# A minibinder for a MarR-type protein from Schleiferilactobacillus

How do you grip a surface that is partly greasy and partly polar? Nonpolar patches call for a close fit, while polar groups give up water when covered and need new partners in return. That is the problem posed by our target, an HTH marR-type domain-containing protein from Schleiferilactobacillus.

Here is the target sequence: MTDLAQLKEITRMNRQLRRAERSLLRHFAAQHGLTPNQLLVLDTVTDTPGLSLSQLADLVQLNKSTVSTVLDGLLQRGFVAAQPDPANASRYQVTITAAGQQVTEGIYAAYLRALSSQLQLTDGEIQTIAAFLHRLTTRLKKAGPV

And here is our 64-residue starting minibinder: MSEREEEILRRAKFIYDLYMLSFFDSEEERRRAFRRSVRRRKESGDEELFKIGEALEKNYPEYF

Structure prediction before any mutation:
Amino acid sequence: MTDLAQLKEITRMNRQLRRAERSLLRHFAAQHGLTPNQLLVLDTVTDTPGLSLSQLADLVQLNKSTVSTVLDGLLQRGFVAAQPDPANASRYQVTITAAGQQVTEGIYAAYLRALSSQLQLTDGEIQTIAAFLHRLTTRLKKAGPV
Amino acid sequence: MSEREEEILRRAKFIYDLYMLSFFDSEEERRRAFRRSVRRRKESGDEELFKIGEALEKNYPEYF
Repeated sequence: MTDLAQLKEITRMNRQLRRAERSLLRHFAAQHGLTPNQLLVLDTVTDTPGLSLSQLADLVQLNKSTVSTVLDGLLQRGFVAAQPDPANASRYQVTITAAGQQVTEGIYAAYLRALSSQLQLTDGEIQTIAAFLHRLTTRLKKAGPV
Repeated sequence: MSEREEEILRRAKFIYDLYMLSFFDSEEERRRAFRRSVRRRKESGDEELFKIGEALEKNYPEYF
């Protein structure tokens, strides 16, 4: 069996796993009244605070008008707040609020409990998977696209 | 002007900038989206959202 054939199968399995995980997560987001785009924006703001609207749109792979309406919906629900950047009046710092943190934490808690129940992985299996994923991620970041 | 009034104006300006600094396919689409945002705030039943909607109408009347 060739290394390329085994690698192709691994990439296919990873794609299938990510799709299943996203479907489960979207289910719990919907139970908390969040669209997939709203959760995606909340996650992005949590992980990378201080983004411009353009940078946020690029990271979430949505056009700017869509990001604007999604972000406005989150503002209306009190899940995010925004302030102008004092050094650059054309930039804004978007941050998650306490209410946004609570809803996000609730969604992920339900998602992780469902994931744990469905997968039933041992601590050893989790550690093994994490070690493999860490090595793969590190190697791909170090090598770059060439 | 009170600190709360200043906060409401600051929040209103950010919402204005969300719609006016973003790409829309046409100016008509931009105006509709902005008006809808203001309407939803005023119809929300939340006093603070209502005040922000009122501030948007007052400070950016050319879009209404």

All structures and binding effects here are predictions rather than measurements, and they may be mistaken.

The site runs along a target helix from Lys64 to Gln76, with Asp72 partway along, and includes Ala82 and Tyr92 on nearby strands. The binder's first helix offers Phe14, Asp17, Leu18 and Tyr19, and the following loop offers Ser22 and Phe24. Ser37 and Arg41 reach in from its second helix, and Leu49 from its third. We compare each candidate with the best design so far, which I call the parent sequence.

1. Applied to the parent sequence, Arg41 to Gln is predicted to disfavor binding. The arginine forms a salt bridge with the target's Asp72 and rests against its Gln76. With glutamine, the binder cannot be placed reliably. A shorter, neutral side chain is presumably a poor substitute opposite a carboxylate, and Arg41 stays.

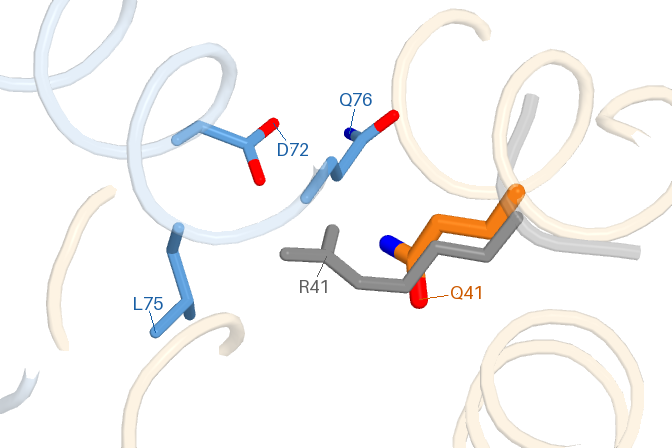
Arg41 to Gln near target Asp72, Leu75 and Gln76, with the old side chain gray, the new one orange and target residues blue. These views use one predicted model apiece and draw its polar contacts as dashes; the text counts only contacts that most of the models share.

2. If we introduce Leu49 to Asn, what we expect to see is tighter binding. On the third helix, leucine simply leans on the target's Gln76. Asparagine keeps that contact and adds a hydrogen bond to the Gln76 backbone, which a hydrocarbon cannot do. That plausibly explains the gain, and we carry Asn49 forward.

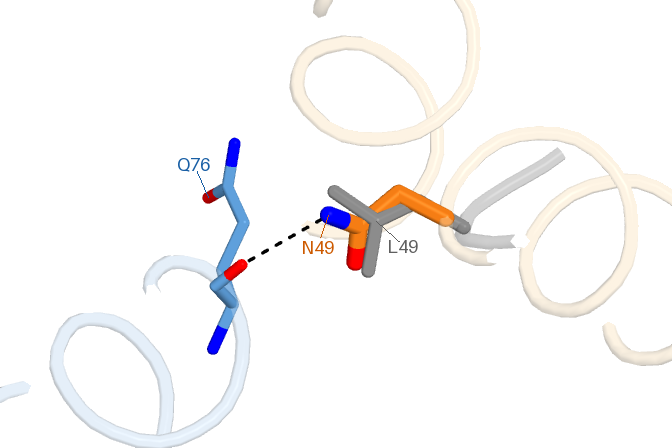
Leu49 to Asn beside target Gln76.

3. What Phe23 to Asn and Ser37 to Tyr together produce is much weaker predicted binding. In the parent sequence, the loop backbone at Phe23 hydrogen-bonds to the target's Ser65, and Ser37 to the target's Asp72. The candidate has no dependable bound arrangement, and this pair alone cannot tell us which edit is responsible. We set it aside.

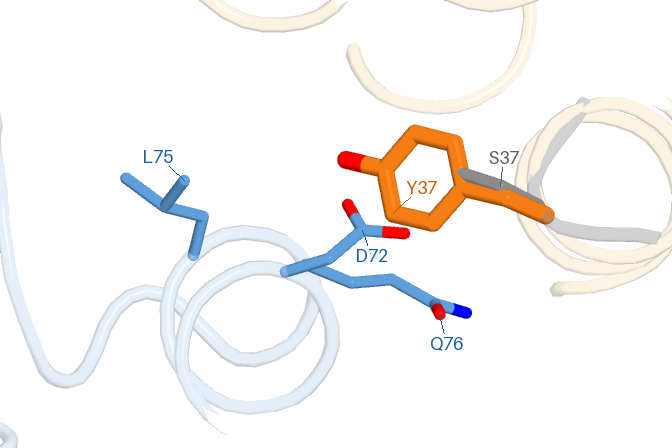
Ser37 to Tyr, laid onto the parent sequence's pose, near target Asp72, Leu75 and Gln76.

4. The sequence containing Asp17 to Pro and Ser44 to His is predicted to bind far more loosely. Asp17 hydrogen-bonds to the target's Tyr92 and lies against it, while Ser44, on the second helix, grazes the target's Gln76. After the edits, the binder's position is uncertain. Proline lacks a backbone NH and could disrupt the first helix, though we cannot separate its effect from the histidine's.

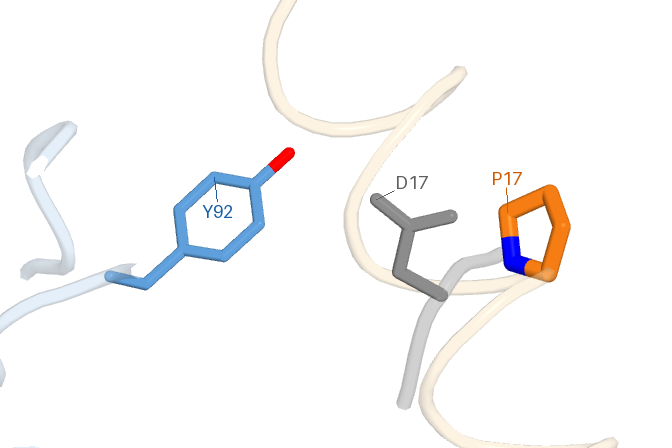
Asp17 to Pro, laid onto the parent sequence's pose, beside target Tyr92.

5. Now take Ser22 to Asp, which greatly weakens predicted affinity. At this loop position, both residues touch the target's Lys64 and hydrogen-bond to its Ser68, so the contacts do not explain the loss. Possibly, stripping water from a carboxylate costs more than the nearby lysine repays.

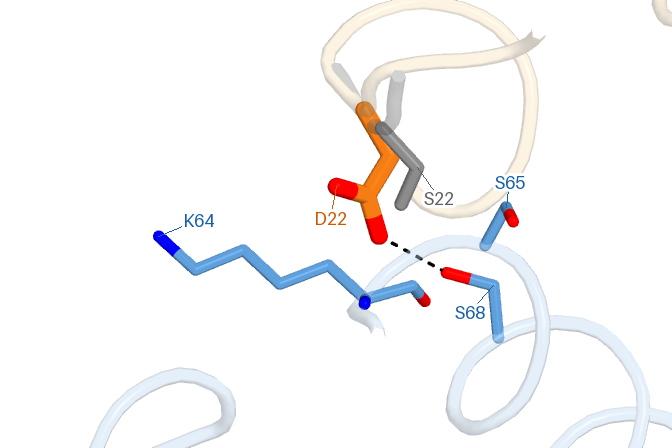
Ser22 to Asp among target Lys64, Ser65 and Ser68.

6. For Lys13 to Glu, the computed result is weaker binding. Either side chain only brushes the target's Tyr92 from the first helix, so direct contact tells us little. Losing the positive charge may matter at longer range, or within the binder itself.

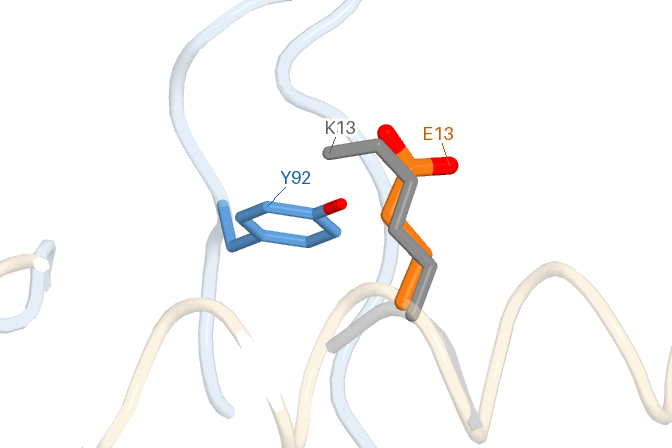
Lys13 to Glu near target Tyr92.

7. Applied to the parent sequence, Lys13 to Phe strongly disfavors modelled binding. Lysine's glancing contact with the target's Tyr92 gives way to a complex too uncertain to interpret. Since an acid and an aromatic ring both fare worse, we might infer that a flexible, positive side chain is useful here.

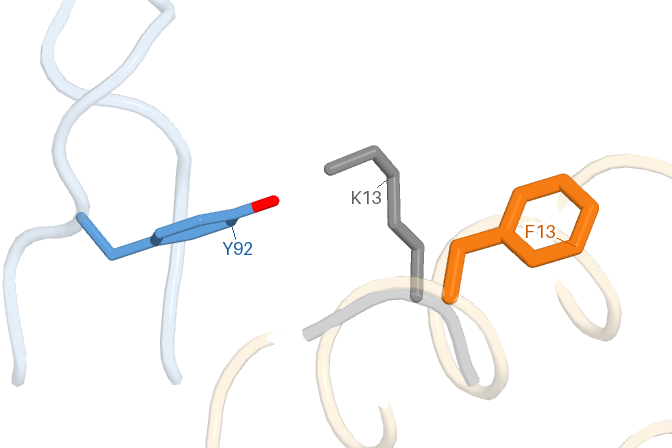
Lys13 to Phe near target Tyr92.

8. If we introduce Arg41 to Phe, we see far looser predicted binding. Arginine pairs with the target's Asp72 and lies along its Gln76, whereas phenylalanine yields no convincing placement. Like glutamine, it cannot form the salt bridge, and a rigid, nonpolar ring may suit these polar neighbors even less.

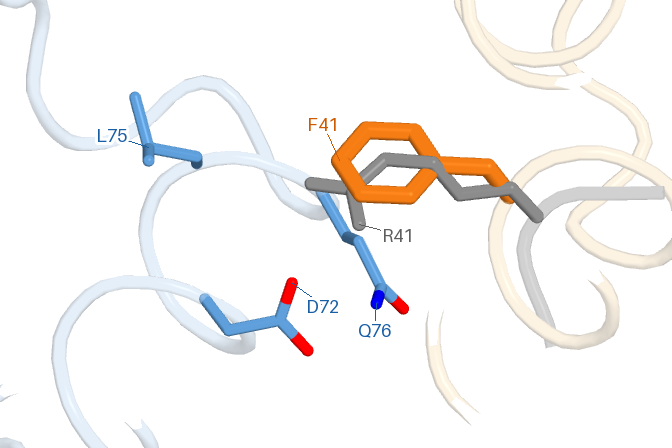
Arg41 to Phe near target Asp72, Leu75 and Gln76.

9. What Asp17 to Trp produces is weaker computed binding. Tryptophan still sits against the target's Tyr92, but aspartate's hydrogen bond is gone. Aromatic rings often pair well, yet here that contact apparently cannot replace what the small, charged carboxylate provides.

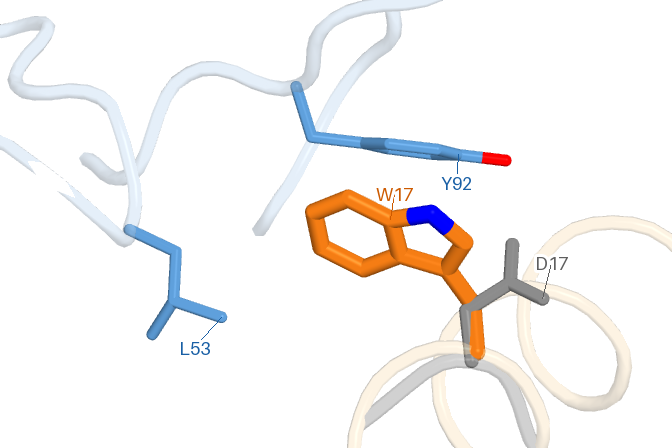
Asp17 to Trp with target Leu53 and Tyr92.

10. The sequence containing Phe14 to Leu and Arg41 to Leu is expected to bind more loosely. Leu14 keeps phenylalanine's contacts with the target's Leu75, Ala82 and Tyr92. Leu41 still touches target Gln76 but loses the salt bridge to Asp72. Elsewhere, the binder's Ser37 gains a hydrogen bond to Gln76, its Asn49 stops packing there, and its Leu18 leaves target Leu53. The missing salt bridge is a reasonable suspect, although neither edit is isolated.

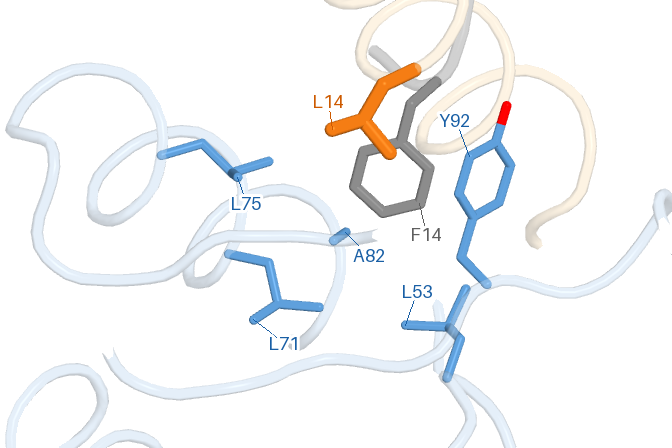
Phe14 to Leu among target Leu53, Leu71, Leu75, Ala82 and Tyr92.

11. Consider Tyr19 to Ile, which sharply lowers predicted affinity. From the first helix, tyrosine lies over the target's Thr69 and Asp72 and hydrogen-bonds to that aspartate. With isoleucine, no trustworthy complex emerges. The position probably needs tyrosine's reach, its hydroxyl, or both.

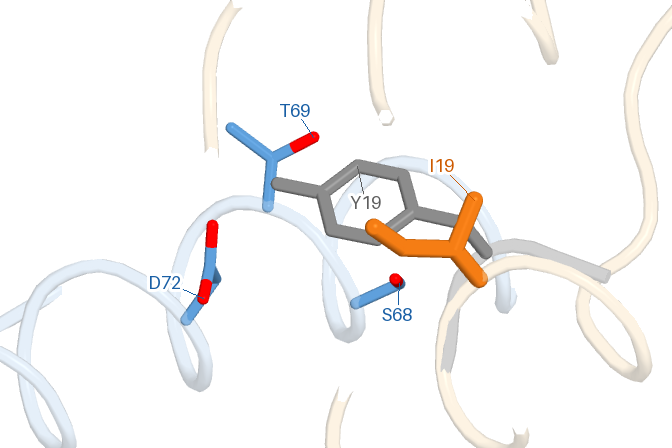
Tyr19 to Ile near target Ser68, Thr69 and Asp72.

12. For Ser37 to Tyr alone, we compute much weaker binding. Serine hydrogen-bonds to the target's Asp72, while tyrosine leaves the binder's placement unresolved. Both carry a hydroxyl, so bulk is the likely difficulty. This edit by itself is enough to produce a loss like that of candidate 3.

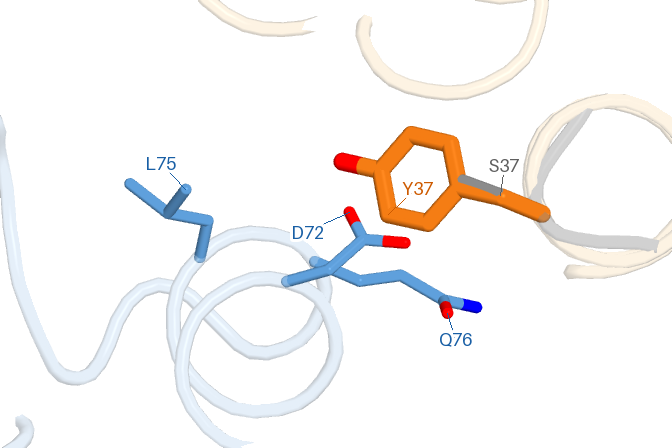
Ser37 to Tyr, laid onto the parent sequence's pose, with target Asp72, Leu75 and Gln76.

13. Applied to the parent sequence, Phe23 to Asn alone is predicted to favor binding. Phenylalanine hydrogen-bonds through its own backbone to the target's Ser65. Asparagine bonds to the target backbone at Lys64 and Ser65, and the binder's Ser22 gains a bond to the Lys64 backbone too. A small polar residue seems to fit this end of the target helix, a benefit masked in candidate 3. Asn23 joins the parent sequence.

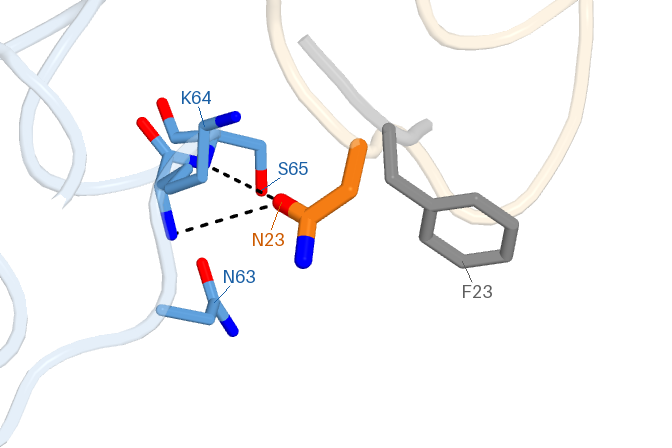
Phe23 to Asn beside target Asn63, Lys64 and Ser65.

14. If we introduce Leu18 to Tyr, we expect far looser binding. Leucine nestles against the target's Ser68, Leu71 and Asp72, with its backbone hydrogen-bonded to Ser68. The tyrosine candidate finds no reliable fit, perhaps because a longer, rigid side chain crowds the place where the helices meet.

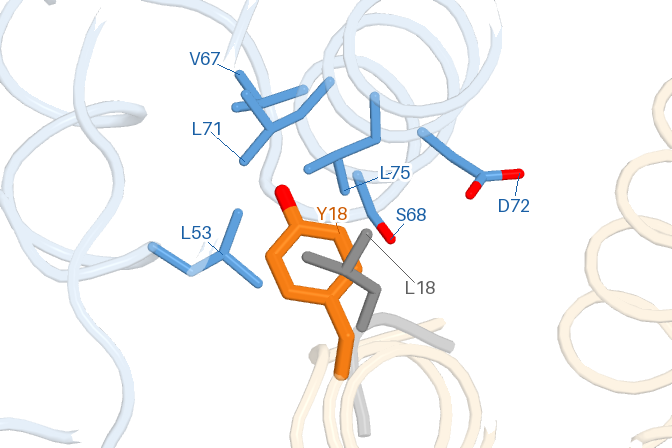
Leu18 to Tyr among target Leu53, Val67, Ser68, Leu71, Asp72 and Leu75.

15. Now take Asp25 to Asn, which leaves predicted affinity about as it is. Neither loop residue makes lasting contact with the target. The binder's Asn23 loses its hydrogen bond to the backbone of target Lys64, apparently at little cost. With no clear gain, we keep Asp25.

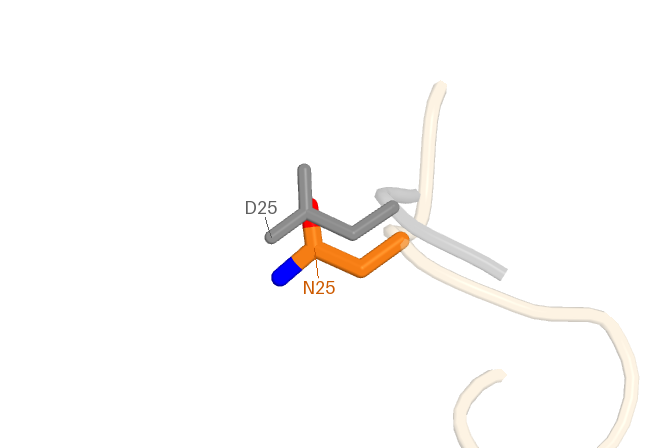
Asp25 to Asn, with no target residue close enough to draw.

16. For Ser44 to Asp, computed binding is essentially unaltered. Serine only skims the target's Gln76, whereas aspartate hydrogen-bonds to it. Meanwhile, the binder's Asn49 stops packing against that same glutamine, so gain and loss may cancel. Ser44 stays.

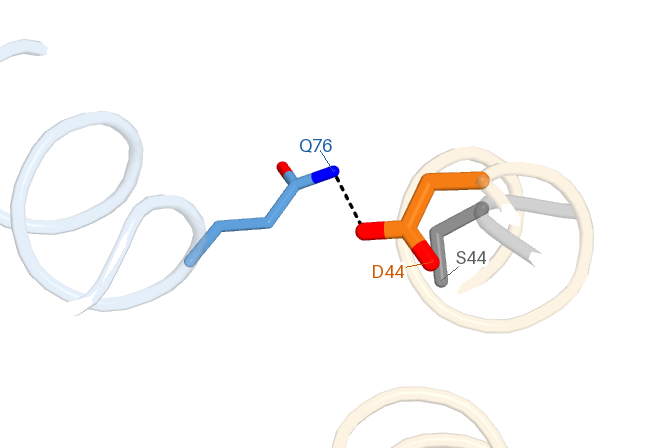
Ser44 to Asp beside target Gln76.

17. What Arg11 to Lys and Phe14 to Ile together produce is tighter predicted binding. Both sit on the first helix, where position 11 has no persistent target contact before or after. Ile14 keeps the target's Ala82 and Tyr92 but gives up its Leu75, which the binder's Ile15 now touches. Sharing this nonpolar patch may improve the fit, but we cannot credit either edit separately. Both go forward.

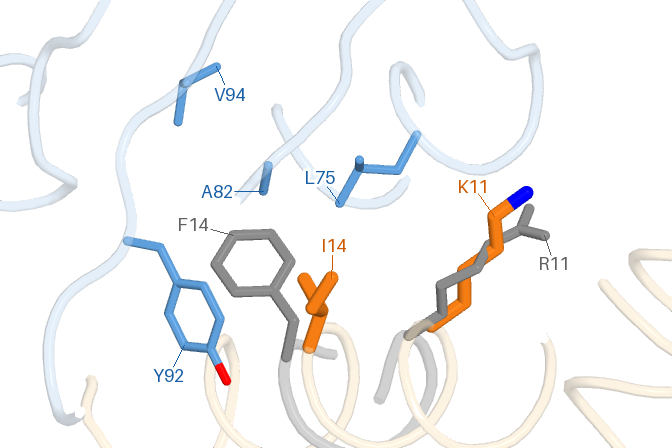
Phe14 to Ile and Arg11 to Lys, with target Leu75, Ala82, Tyr92 and Val94.

18. The sequence containing Asp17 to Asn is modelled as binding more loosely. Asparagine preserves both the packing and the hydrogen bond with the target's Tyr92, so local contacts do not explain it. Farther off, the binder's Asn23 loses its packing against target Lys64 and its bond to the Ser65 backbone. Every replacement tried at position 17 removes the negative charge, which suggests that the charge matters.

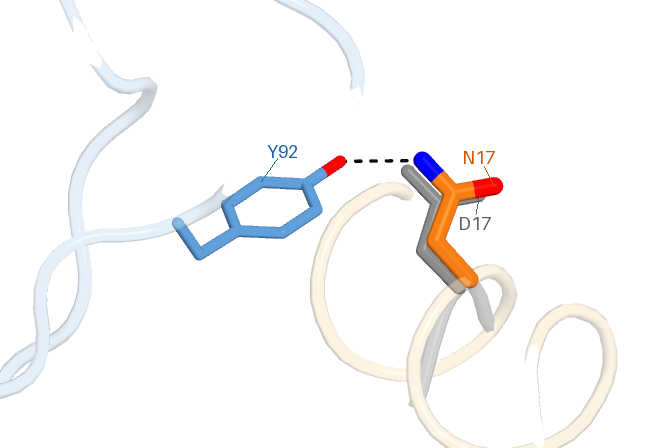
Asp17 to Asn beside target Tyr92.

19. Consider Ile15 to Gln with Arg41 to Ile, a pair that greatly weakens predicted affinity. In the parent sequence, Ile15 covers the target's Leu75, while Arg41 engages both the carboxylate and the backbone of target Asp72 and rests on Gln76. The candidate cannot be positioned with confidence. It puts a polar group opposite a hydrocarbon and a hydrocarbon opposite a charge, and either mismatch could contribute.

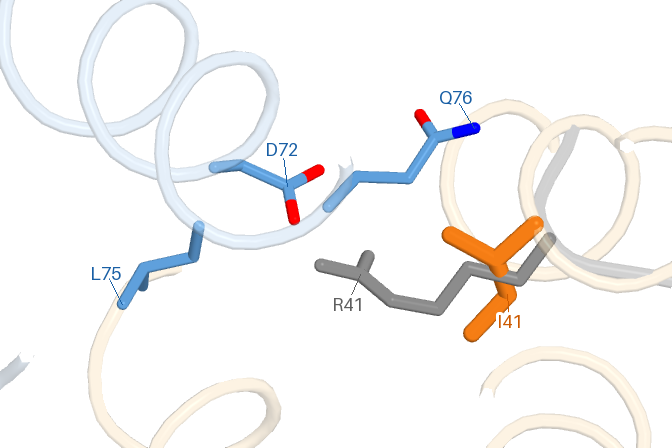
Arg41 to Ile, laid onto the parent sequence's pose, near target Asp72, Leu75 and Gln76.

Our best design is therefore candidate 17, which carries Arg11 to Lys, Phe14 to Ile, Phe23 to Asn and Leu49 to Asn. It is predicted to bind far better than the starting design, and its interface is modelled with confidence.

Here is its sequence: MSEREEEILRKAKIIYDLYMLSNFDSEEERRRAFRRSVRRRKESGDEENFKIGEALEKNYPEYF

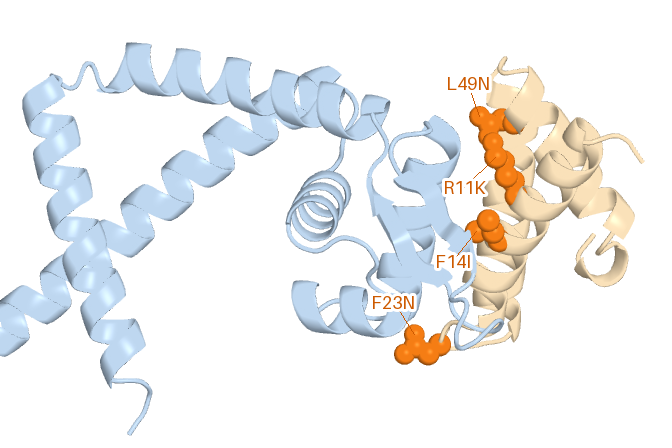
The whole final complex, with the target pale blue, the binder pale orange and side chains that differ from the start as orange spheres.

So what does this target want from a binder? The predictions favor surrounding its Asp72 with hydrogen-bond donors and positive charge: the binder's Tyr19, a small Ser37, and Arg41. The binder's Arg40 also forms a salt bridge there in the final model, though no edit tests it. At the ends of the target's helical stretch, they favor compact amides that reach the backbone, with binder Asn23 meeting Lys64 and Ser65, and binder Asn49 meeting Gln76.

For the nonpolar surface, the favored design uses medium-sized aliphatic side chains: Leu18 against the target's Leu71, Ile15 against its Leu75, and Ile14 against its Ala82 and Tyr92. Beside that tyrosine, the predictions prefer keeping the binder's Asp17 negative and its Lys13 positive.

They argue against tyrosine's bulk at binder positions 18 and 37, a carboxylate at 22, isoleucine at 19 and an uncharged residue at 41. Proline in the first helix is also suspect, although it appears only alongside another edit.